# Nanobody substitutions against a Pseudomonadota superoxide dismutase

The target was a Pseudomonadota protein annotated as a superoxide dismutase, possibly a single domain of it, and the binder was a nanobody.

Target sequence: MKLLCLDVPQPGARLEKYAPHIRDEVRHAWKLYKSGAMRDIYFRQDRPGVSIIAEFASVEEAREALAQFPLAKVGLIDWEIIPLGPFVNWEILFAPAETGRVGGA

Starting nanobody: EVQLLESGGGLVQPGGSLRLSCAASGRPLSMFLVAWFRQAPGKERELVSEITVSGLIKYADSVKGRFTISRDNSKNTLYLQMNSLKPEDTAVYYCNADYLYGPDMAEYWGQGTLVTVSS

The two are predicted to dock like this:
């Protein structure tokens, strides 16, 4: 399944605690990229942080893999994990032209 | 480059209130882990309160329920509302801003503002 993963910086993330982990943090991201689990990674432009597009079998599996990031291991970040599915409303463009309401209010 | 300027310190009686301000220039404080620290004479500098870039807030146990940290992004200013002040709150209070991402990682400190709580 596809997932959107966002880092959540935690209280106590002082520069001196963060800086020693940066090389290993990037090395772990490279490992996930080579395995195909991480499809894309971007720096956010609205605040400091990353946006990861990942592929895992489940949210649980993603949480376990993301918890292995050095900054997460030491409690300096947490992860928000959002499972994604296809935009099924594209199908509306290929349905026969019919009248009627579909779902909802 | 960020510059931080604290204000609002002074002499106050026990049980009184003060509001500290930290005006930032150069870059938006919303891009930083922002915090208030304090240092009493002969003691180590200690964290009072902080706001992460994700908006999570933490207080030292000694100030919980009495102090409130806040940020006004439109004024690029960090605040510390201090209520029910005690003599043990006497210290120089420092504004701090840490940028934690990329090659531009850096910490910034204000010059400090003195708070004296005395009868």
């Amino acid at each position: 399944m596809k997932l959107l993963c966002l880092d959540v910086p935690q209280p106590g993330a002082r520069l001196e605690k963060y800086a020693p982990h940066i090389r290993d943090e990037v090395r772990h991201a490279w490992k996930l990229y080579k395995s195909g689990a991480m499809r894309d990674i971007y720096f956010r432009q609205d605040r400091p942080g990353v946006s990861i597009i990942a592929e895992f079998a489940s949210v649980e599996e993603a949480r376990e893999a993301l918890a292995q990031f050095p900054l997460a291991k030491v409690g300096l970040i947490d992860w928000e994990i959002i499972p994604l599915g296809p935009f099924v409303n594209w199908e509306i463009l290929f349905a026969p032209a019919e009248t009627g309401r579909v779902g909802g209010a | 480059e960020v510059q931080l300027l604290e204000s609002g310190g002074g002499l106050v009686q026990p049980g009184g209130s003060l509001r500290l301000s930290c005006a930032a220039s150069g870059r938006p404080l919303s891009m930083f882990l922002v915090a208030w620290f304090r240092q009493a004479p002969g003691k180590e500098r200690e964290l009072v309160s902080e706001i992460t870039v994700s908006g999570l807030i933490k207080y030292a146990d000694s100030v919980k329920g009495r102090f409130t940290i806040s940020r006004d992004n439109s004024k690029n200013t960090l605040y510390l509302q201090m209520n029910s002040l005690k003599p043990e709150d006497t210290a120089v209070y420092y504004c701090n801003a840490d940028y934690l991402y990329g090659p531009d990682m850096a910490e910034y400190w204000g010059q400090g503002t003195l708070v004296t709580v005395s009868s």

The site comprised a target loop from Gln10 to Arg14, helical residues Leu15, Tyr18, Ala19 and Ile22, a second loop from Arg47 to Gly49, and strand residues including Asp7, Pro9 and Phe43.

All structures and binding outcomes here were computed, and none was measured. Each variant was built on and compared with the best design so far, called the reference. Numbering is sequential along each chain and follows no antibody scheme. Substitutions were always in the binder, and the residues they contacted were the target's.

## Y101V and M105I

In CDR3, Tyr101 hydrogen-bonded to Asp7 and Tyr18 and lay against Phe43, Pro48 and Gly49, while Met105 covered Leu15, Ala19 and Ile22. The variant was predicted to bind far worse. No reliable complex emerged, perhaps because the shorter, β-branched side chains could not reach these surfaces.

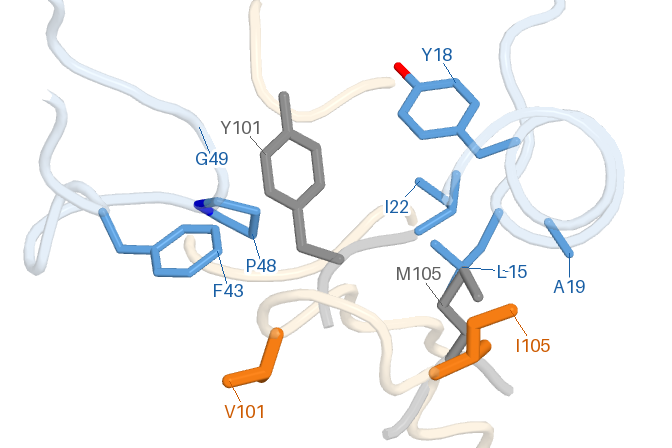
Y101V and M105I, with old side chains gray, new ones orange and target residues, including Tyr18, Ile22 and Phe43, blue. The close-ups each come from a single predicted structure, whose polar contacts are dashed; the text follows the consensus of the predictions, so the two can differ.

## M31D and L33A

In CDR1, Met31 rested on Arg47 and Pro48, and Leu33 on Ala13 and Arg14. The pair was predicted to be beneficial and entered the reference. Asp31 only grazed Pro48, while the Ala33 backbone hydrogen-bonded to Arg14. That bond, or a negative charge near Arg47, may have outweighed some packing lost elsewhere.

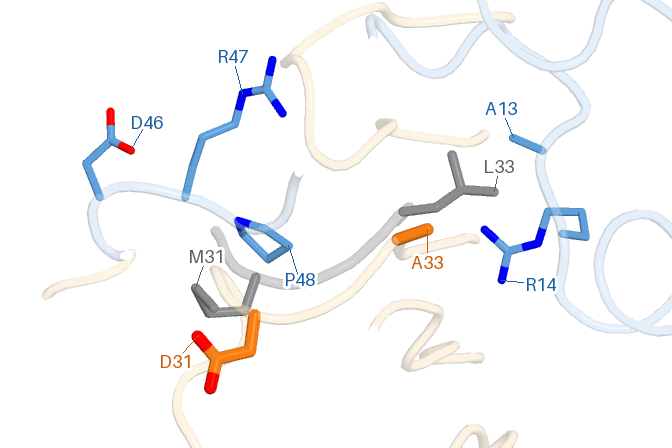
M31D and L33A with target Ala13, Arg14, Arg47 and Pro48.

## V53H and N96Y

Val53 in CDR2 touched Pro9 and Pro48, and Asn96 in CDR3 hydrogen-bonded to Arg14. Predicted binding was much worse, with no dependable placement of the nanobody. Either ring could have crowded a space suited to a smaller residue.

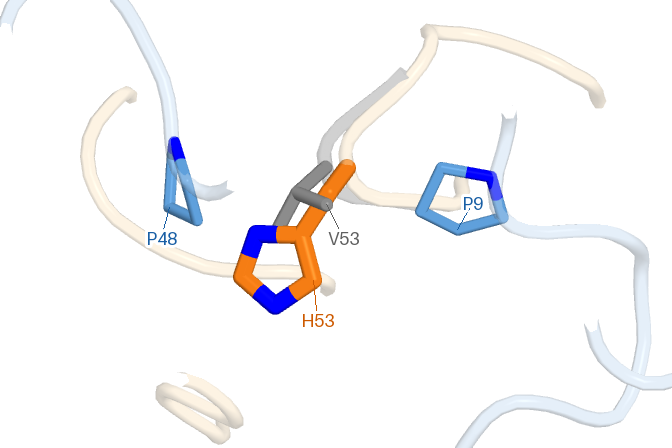
V53H with target Pro9 and Pro48.

## Y101K and E107R

Tyr101 bonded to Asp7 and contacted Phe43, Pro48 and Gly49, while Glu107, also in CDR3, met Leu15. These substitutions were predicted to be strongly deleterious and left the binding mode uncertain. Losing the aromatic ring was a plausible cause, although the added positive charge may also have mattered.

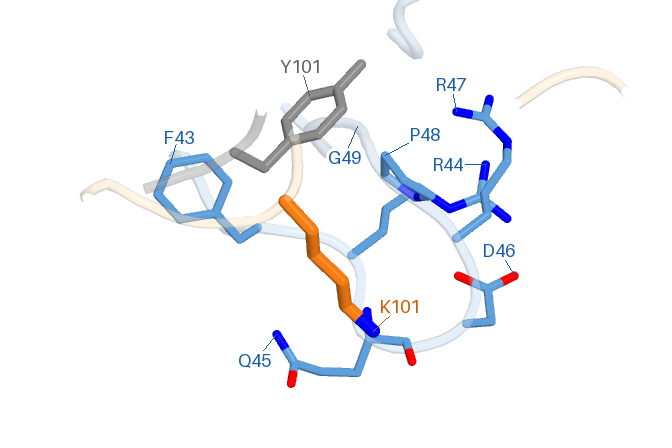
Y101K with target Phe43, Arg47, Pro48 and Gly49.

## K58L

Lys58 in CDR2 lay against Pro11. With leucine there, the nanobody was predicted to bind worse. Leu58 still touched Pro11, but binder Thr52 lost target Gln10 while binder Met105 gained target Ala19. This exchange did not clearly explain the decline.

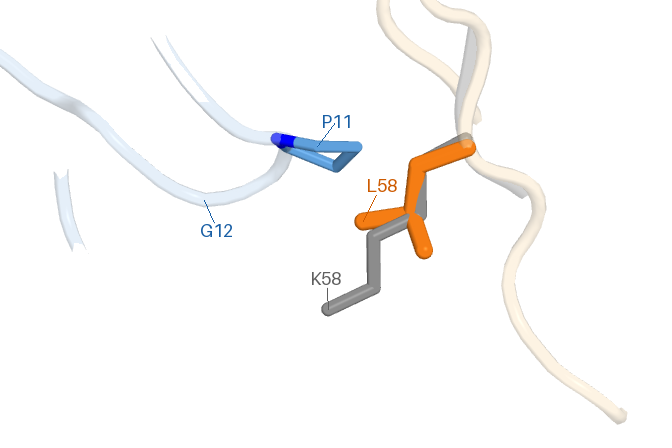
K58L with target Pro11 and Gly12.

## E50L and N96E

Glu50 in CDR2 touched Pro11 and hydrogen-bonded to the Gly12 backbone, and Asn96 bonded to Arg14. The variant was predicted to bind much worse and found no convincing orientation. Leucine cannot make a side-chain hydrogen bond, which may have contributed, but its effect was not separated from that of N96E.

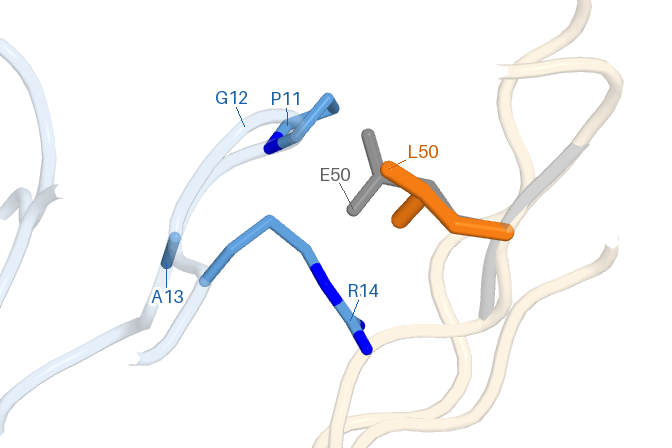
E50L, overlaid on the reference pose, with target Pro11 through Arg14.

## A106S

Ala106 in CDR3 only brushed Leu15. Serine was predicted to be beneficial and was carried forward. Its own contact remained marginal, but binder Tyr101 gained packing against target Asp7 and Pro9 and a hydrogen bond to target Tyr18. The benefit was probably indirect, through the shape of CDR3.

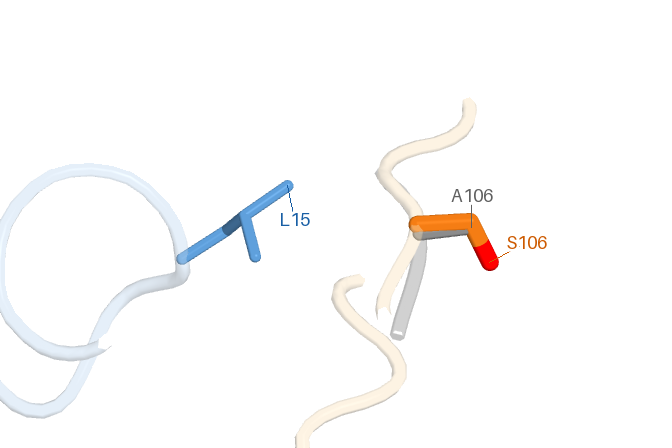
A106S with target Leu15.

## G102R

Gly102 in CDR3 made glancing contact with Phe43. Arginine was predicted to be highly deleterious, and no trustworthy complex was obtained. The loop may have needed glycine's small size or its unusual backbone freedom.

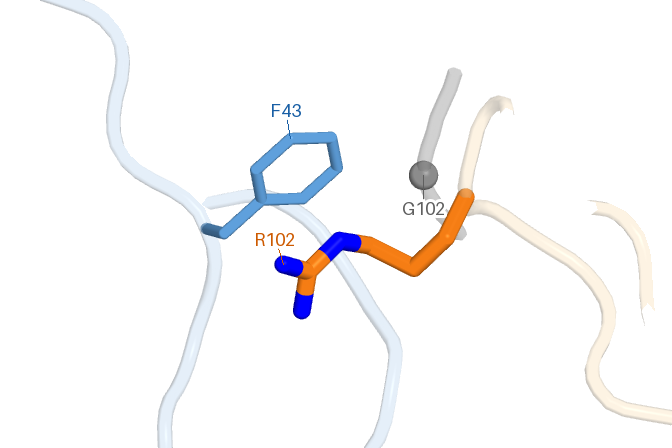
G102R with target Phe43.

## D31R and L56W

Asp31 grazed Pro48, and Leu56 in CDR2 covered Gln10 and Pro11. Far worse binding was predicted, without a well-defined arrangement. Arginine might have been repelled by target Arg47, or tryptophan might have been too bulky for the loop surface.

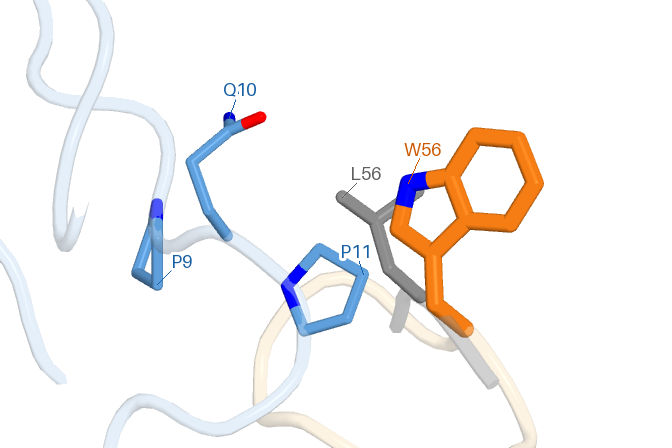
L56W with target Pro9, Gln10 and Pro11.

## D31S and L100K

Asp31 sat at the edge of Pro48, while Leu100 in CDR3 nestled against Leu15 and Tyr18. The pair was predicted to be strongly deleterious, and the nanobody could not be placed reliably. Burying a charge against those hydrophobic side chains was a likely cost, though D31S may have contributed.

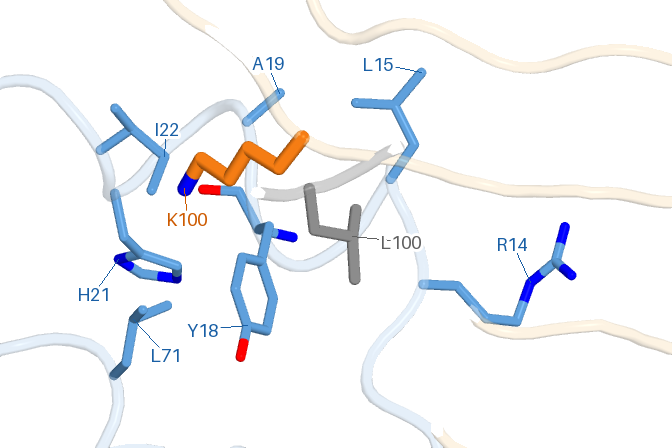
L100K, overlaid on the reference pose, with target Arg14, Leu15 and Tyr18.

## M105F and S106W

Met105 spanned Leu15, Ala19 and Ile22, and Ser106 scarcely reached Leu15. This variant was predicted to bind far worse and had no credible binding geometry. Adjacent aromatic rings may have been more than the helix face could accommodate.

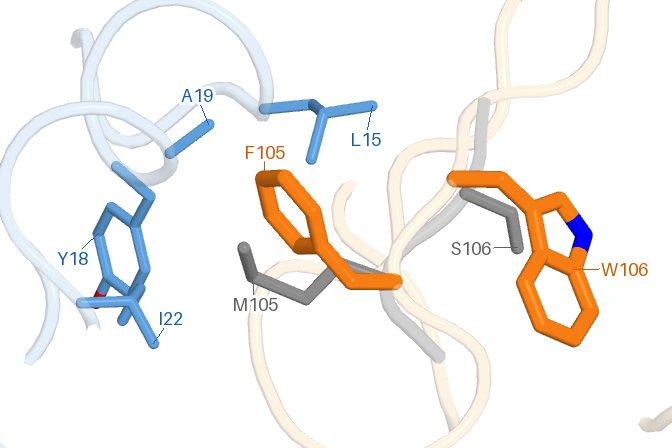
M105F and S106W, overlaid on the reference pose, with target Leu15, Ala19 and Ile22.

## A33P, S54F and D98E

Ala33 lightly touched Ala13, and Ser54 in CDR2 met Val8 and bonded to the Pro9 backbone. Asp98 in CDR3 lay against Leu15 and bonded to its backbone. Together the substitutions were predicted to be severely deleterious, leaving the complex unresolved. Proline could have distorted CDR1, or either larger side chain could have broken a bond to the target backbone.

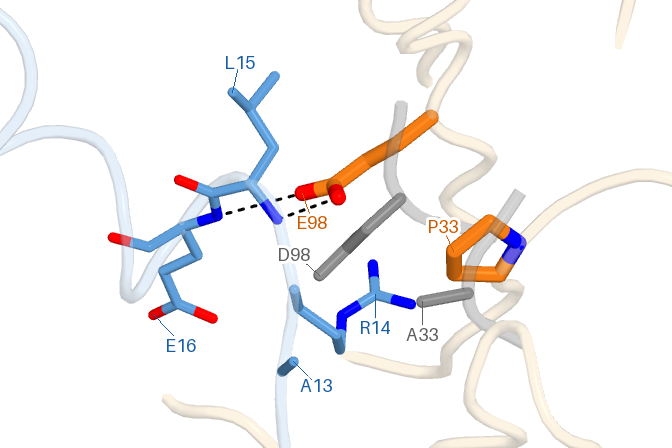
D98E and A33P with target Ala13 through Glu16.

## L56T

Leu56 contacted Gln10 and Pro11. The threonine variant was predicted to bind worse. Thr56 kept only Pro11, and binder Thr52 lost its contact with that proline, suggesting that the shorter, more polar side chain covered the loop less well.

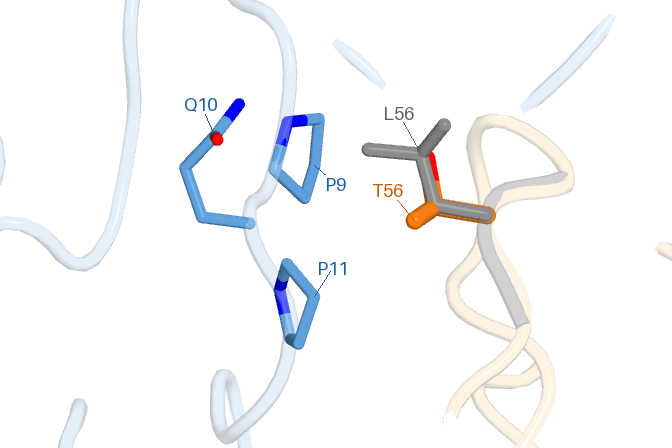
L56T with target Pro9, Gln10 and Pro11.

## V34M, G55D and D98N

Val34 in CDR1 and Gly55 in CDR2 had no persistent target contact, whereas Asp98 touched Leu15 and bonded to its backbone. The variant was predicted to bind better and became the reference.

Met34 and Asp55 also lacked stable contacts. Asn98 kept the backbone bond and leaned on Arg14, and binder Leu100 gained target Ala13 and Arg14. However, binder Asn96 lost its bond to target Arg14, and binder Tyr101 lost target Tyr18. Closer packing along the loop may have compensated, but no single substitution could be credited.

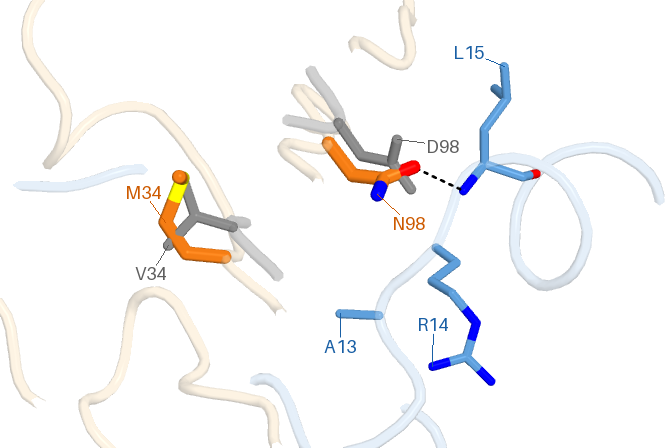
D98N and V34M with target Ala13, Arg14 and Leu15.

## L100Q

Leu100 now contacted Ala13, Arg14, Leu15 and Tyr18. Glutamine was predicted to be strongly deleterious. It retained only Tyr18, adding a bond to that residue's backbone. Despite some new contacts elsewhere, binder Asn98 and Tyr101 lost their bonds to target Leu15 and Asp7, respectively. A hydrophobic residue here apparently helped seat CDR3, consistent with the variant containing L100K.

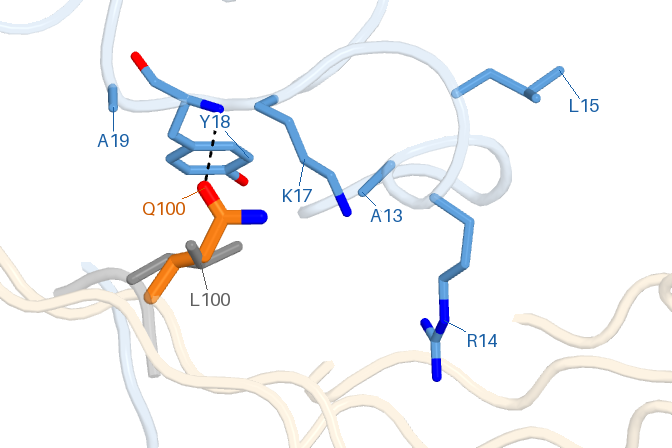
L100Q with target Ala13, Arg14, Leu15 and Tyr18.

## V53I and G102E

Val53 bridged Pro9 and Pro48, and Gly102 skimmed Phe43. Binding was predicted to be much worse. Ile53 traded Pro9 for Arg47, and Glu102 reached Ile22. Contacts grew around target Pro48, but binder Thr52 lost its bond to the target Pro9 backbone, and binder Tyr101 its packing against target Asp7 and Pro9. Shifting toward the second loop seemed a poor exchange.

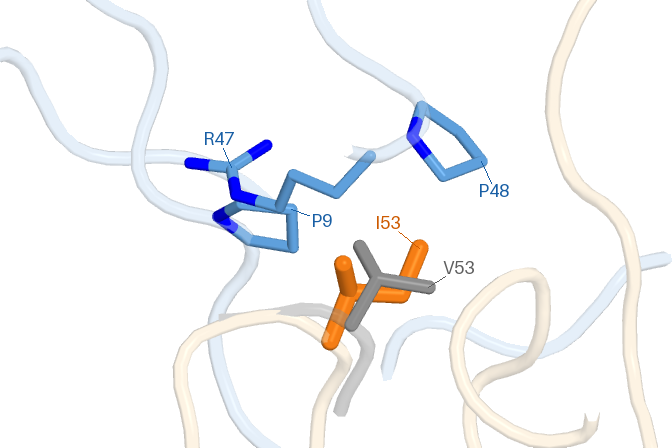
V53I with target Pro9, Arg47 and Pro48.

## G102F

Gly102 had only its faint contact with Phe43. Phenylalanine was predicted to be deleterious. It reached Ile22, and binder Val53 gained target Arg47, but binder Tyr101 again lost packing against target Asp7 and Pro9. A large side chain here probably displaced the neighbouring tyrosine.

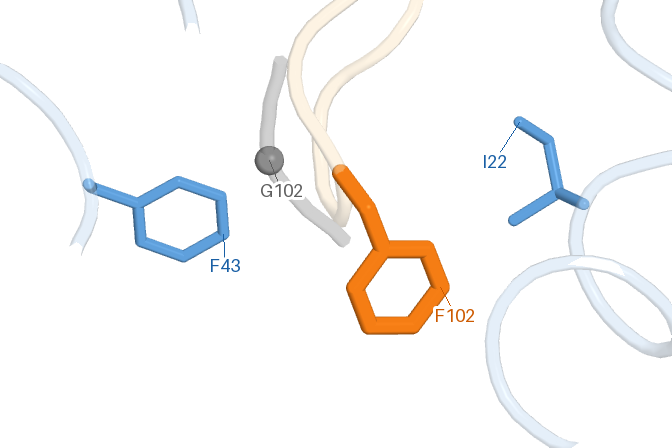
G102F with target Ile22 and Phe43.

## M31D, L33A, V34M, G55D, D98N and A106S combined

The best design carried these six substitutions. It was predicted to bind far better than the starting nanobody, with a confidently modelled interface.

Final nanobody: EVQLLESGGGLVQPGGSLRLSCAASGRPLSDFAMAWFRQAPGKERELVSEITVSDLIKYADSVKGRFTISRDNSKNTLYLQMNSLKPEDTAVYYCNANYLYGPDMSEYWGQGTLVTVSS

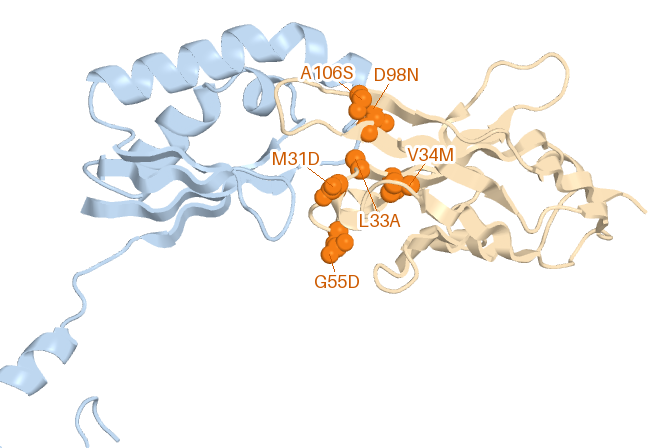
The final complex, with the target pale blue, the binder pale orange and side chains that differ from the start as orange spheres.

## What the predictions favored

In CDR3, the predictions favored a hydrophobic Leu100 against target Ala13 to Leu15 and Tyr18, and glycine at binder position 102, both supported by single substitutions. They also favored Tyr101, whose ring lay among target Pro9, Phe43 and Pro48 while it bonded to Asp7, and a flexible Met105 along the helix, although these two were changed only in pairs. A small, polar Ser106 appeared to help indirectly.

Short or polar binder residues Glu50, Thr52, Ser54 and Asn98 bonded to the target backbone at Pro9, Gly12 and Leu15. Around target Pro11, binder Leu56 was preferred to threonine and Lys58 to leucine.

The predictions disfavored polar replacements for Leu100 and large side chains at position 102. Less certainly, because the substitutions came in groups, they disfavored removing the Tyr101 ring or adding bulky rings to CDR2 or opposite the helix. New contacts did not improve predicted binding when they came at the expense of those with target Asp7 and Pro9.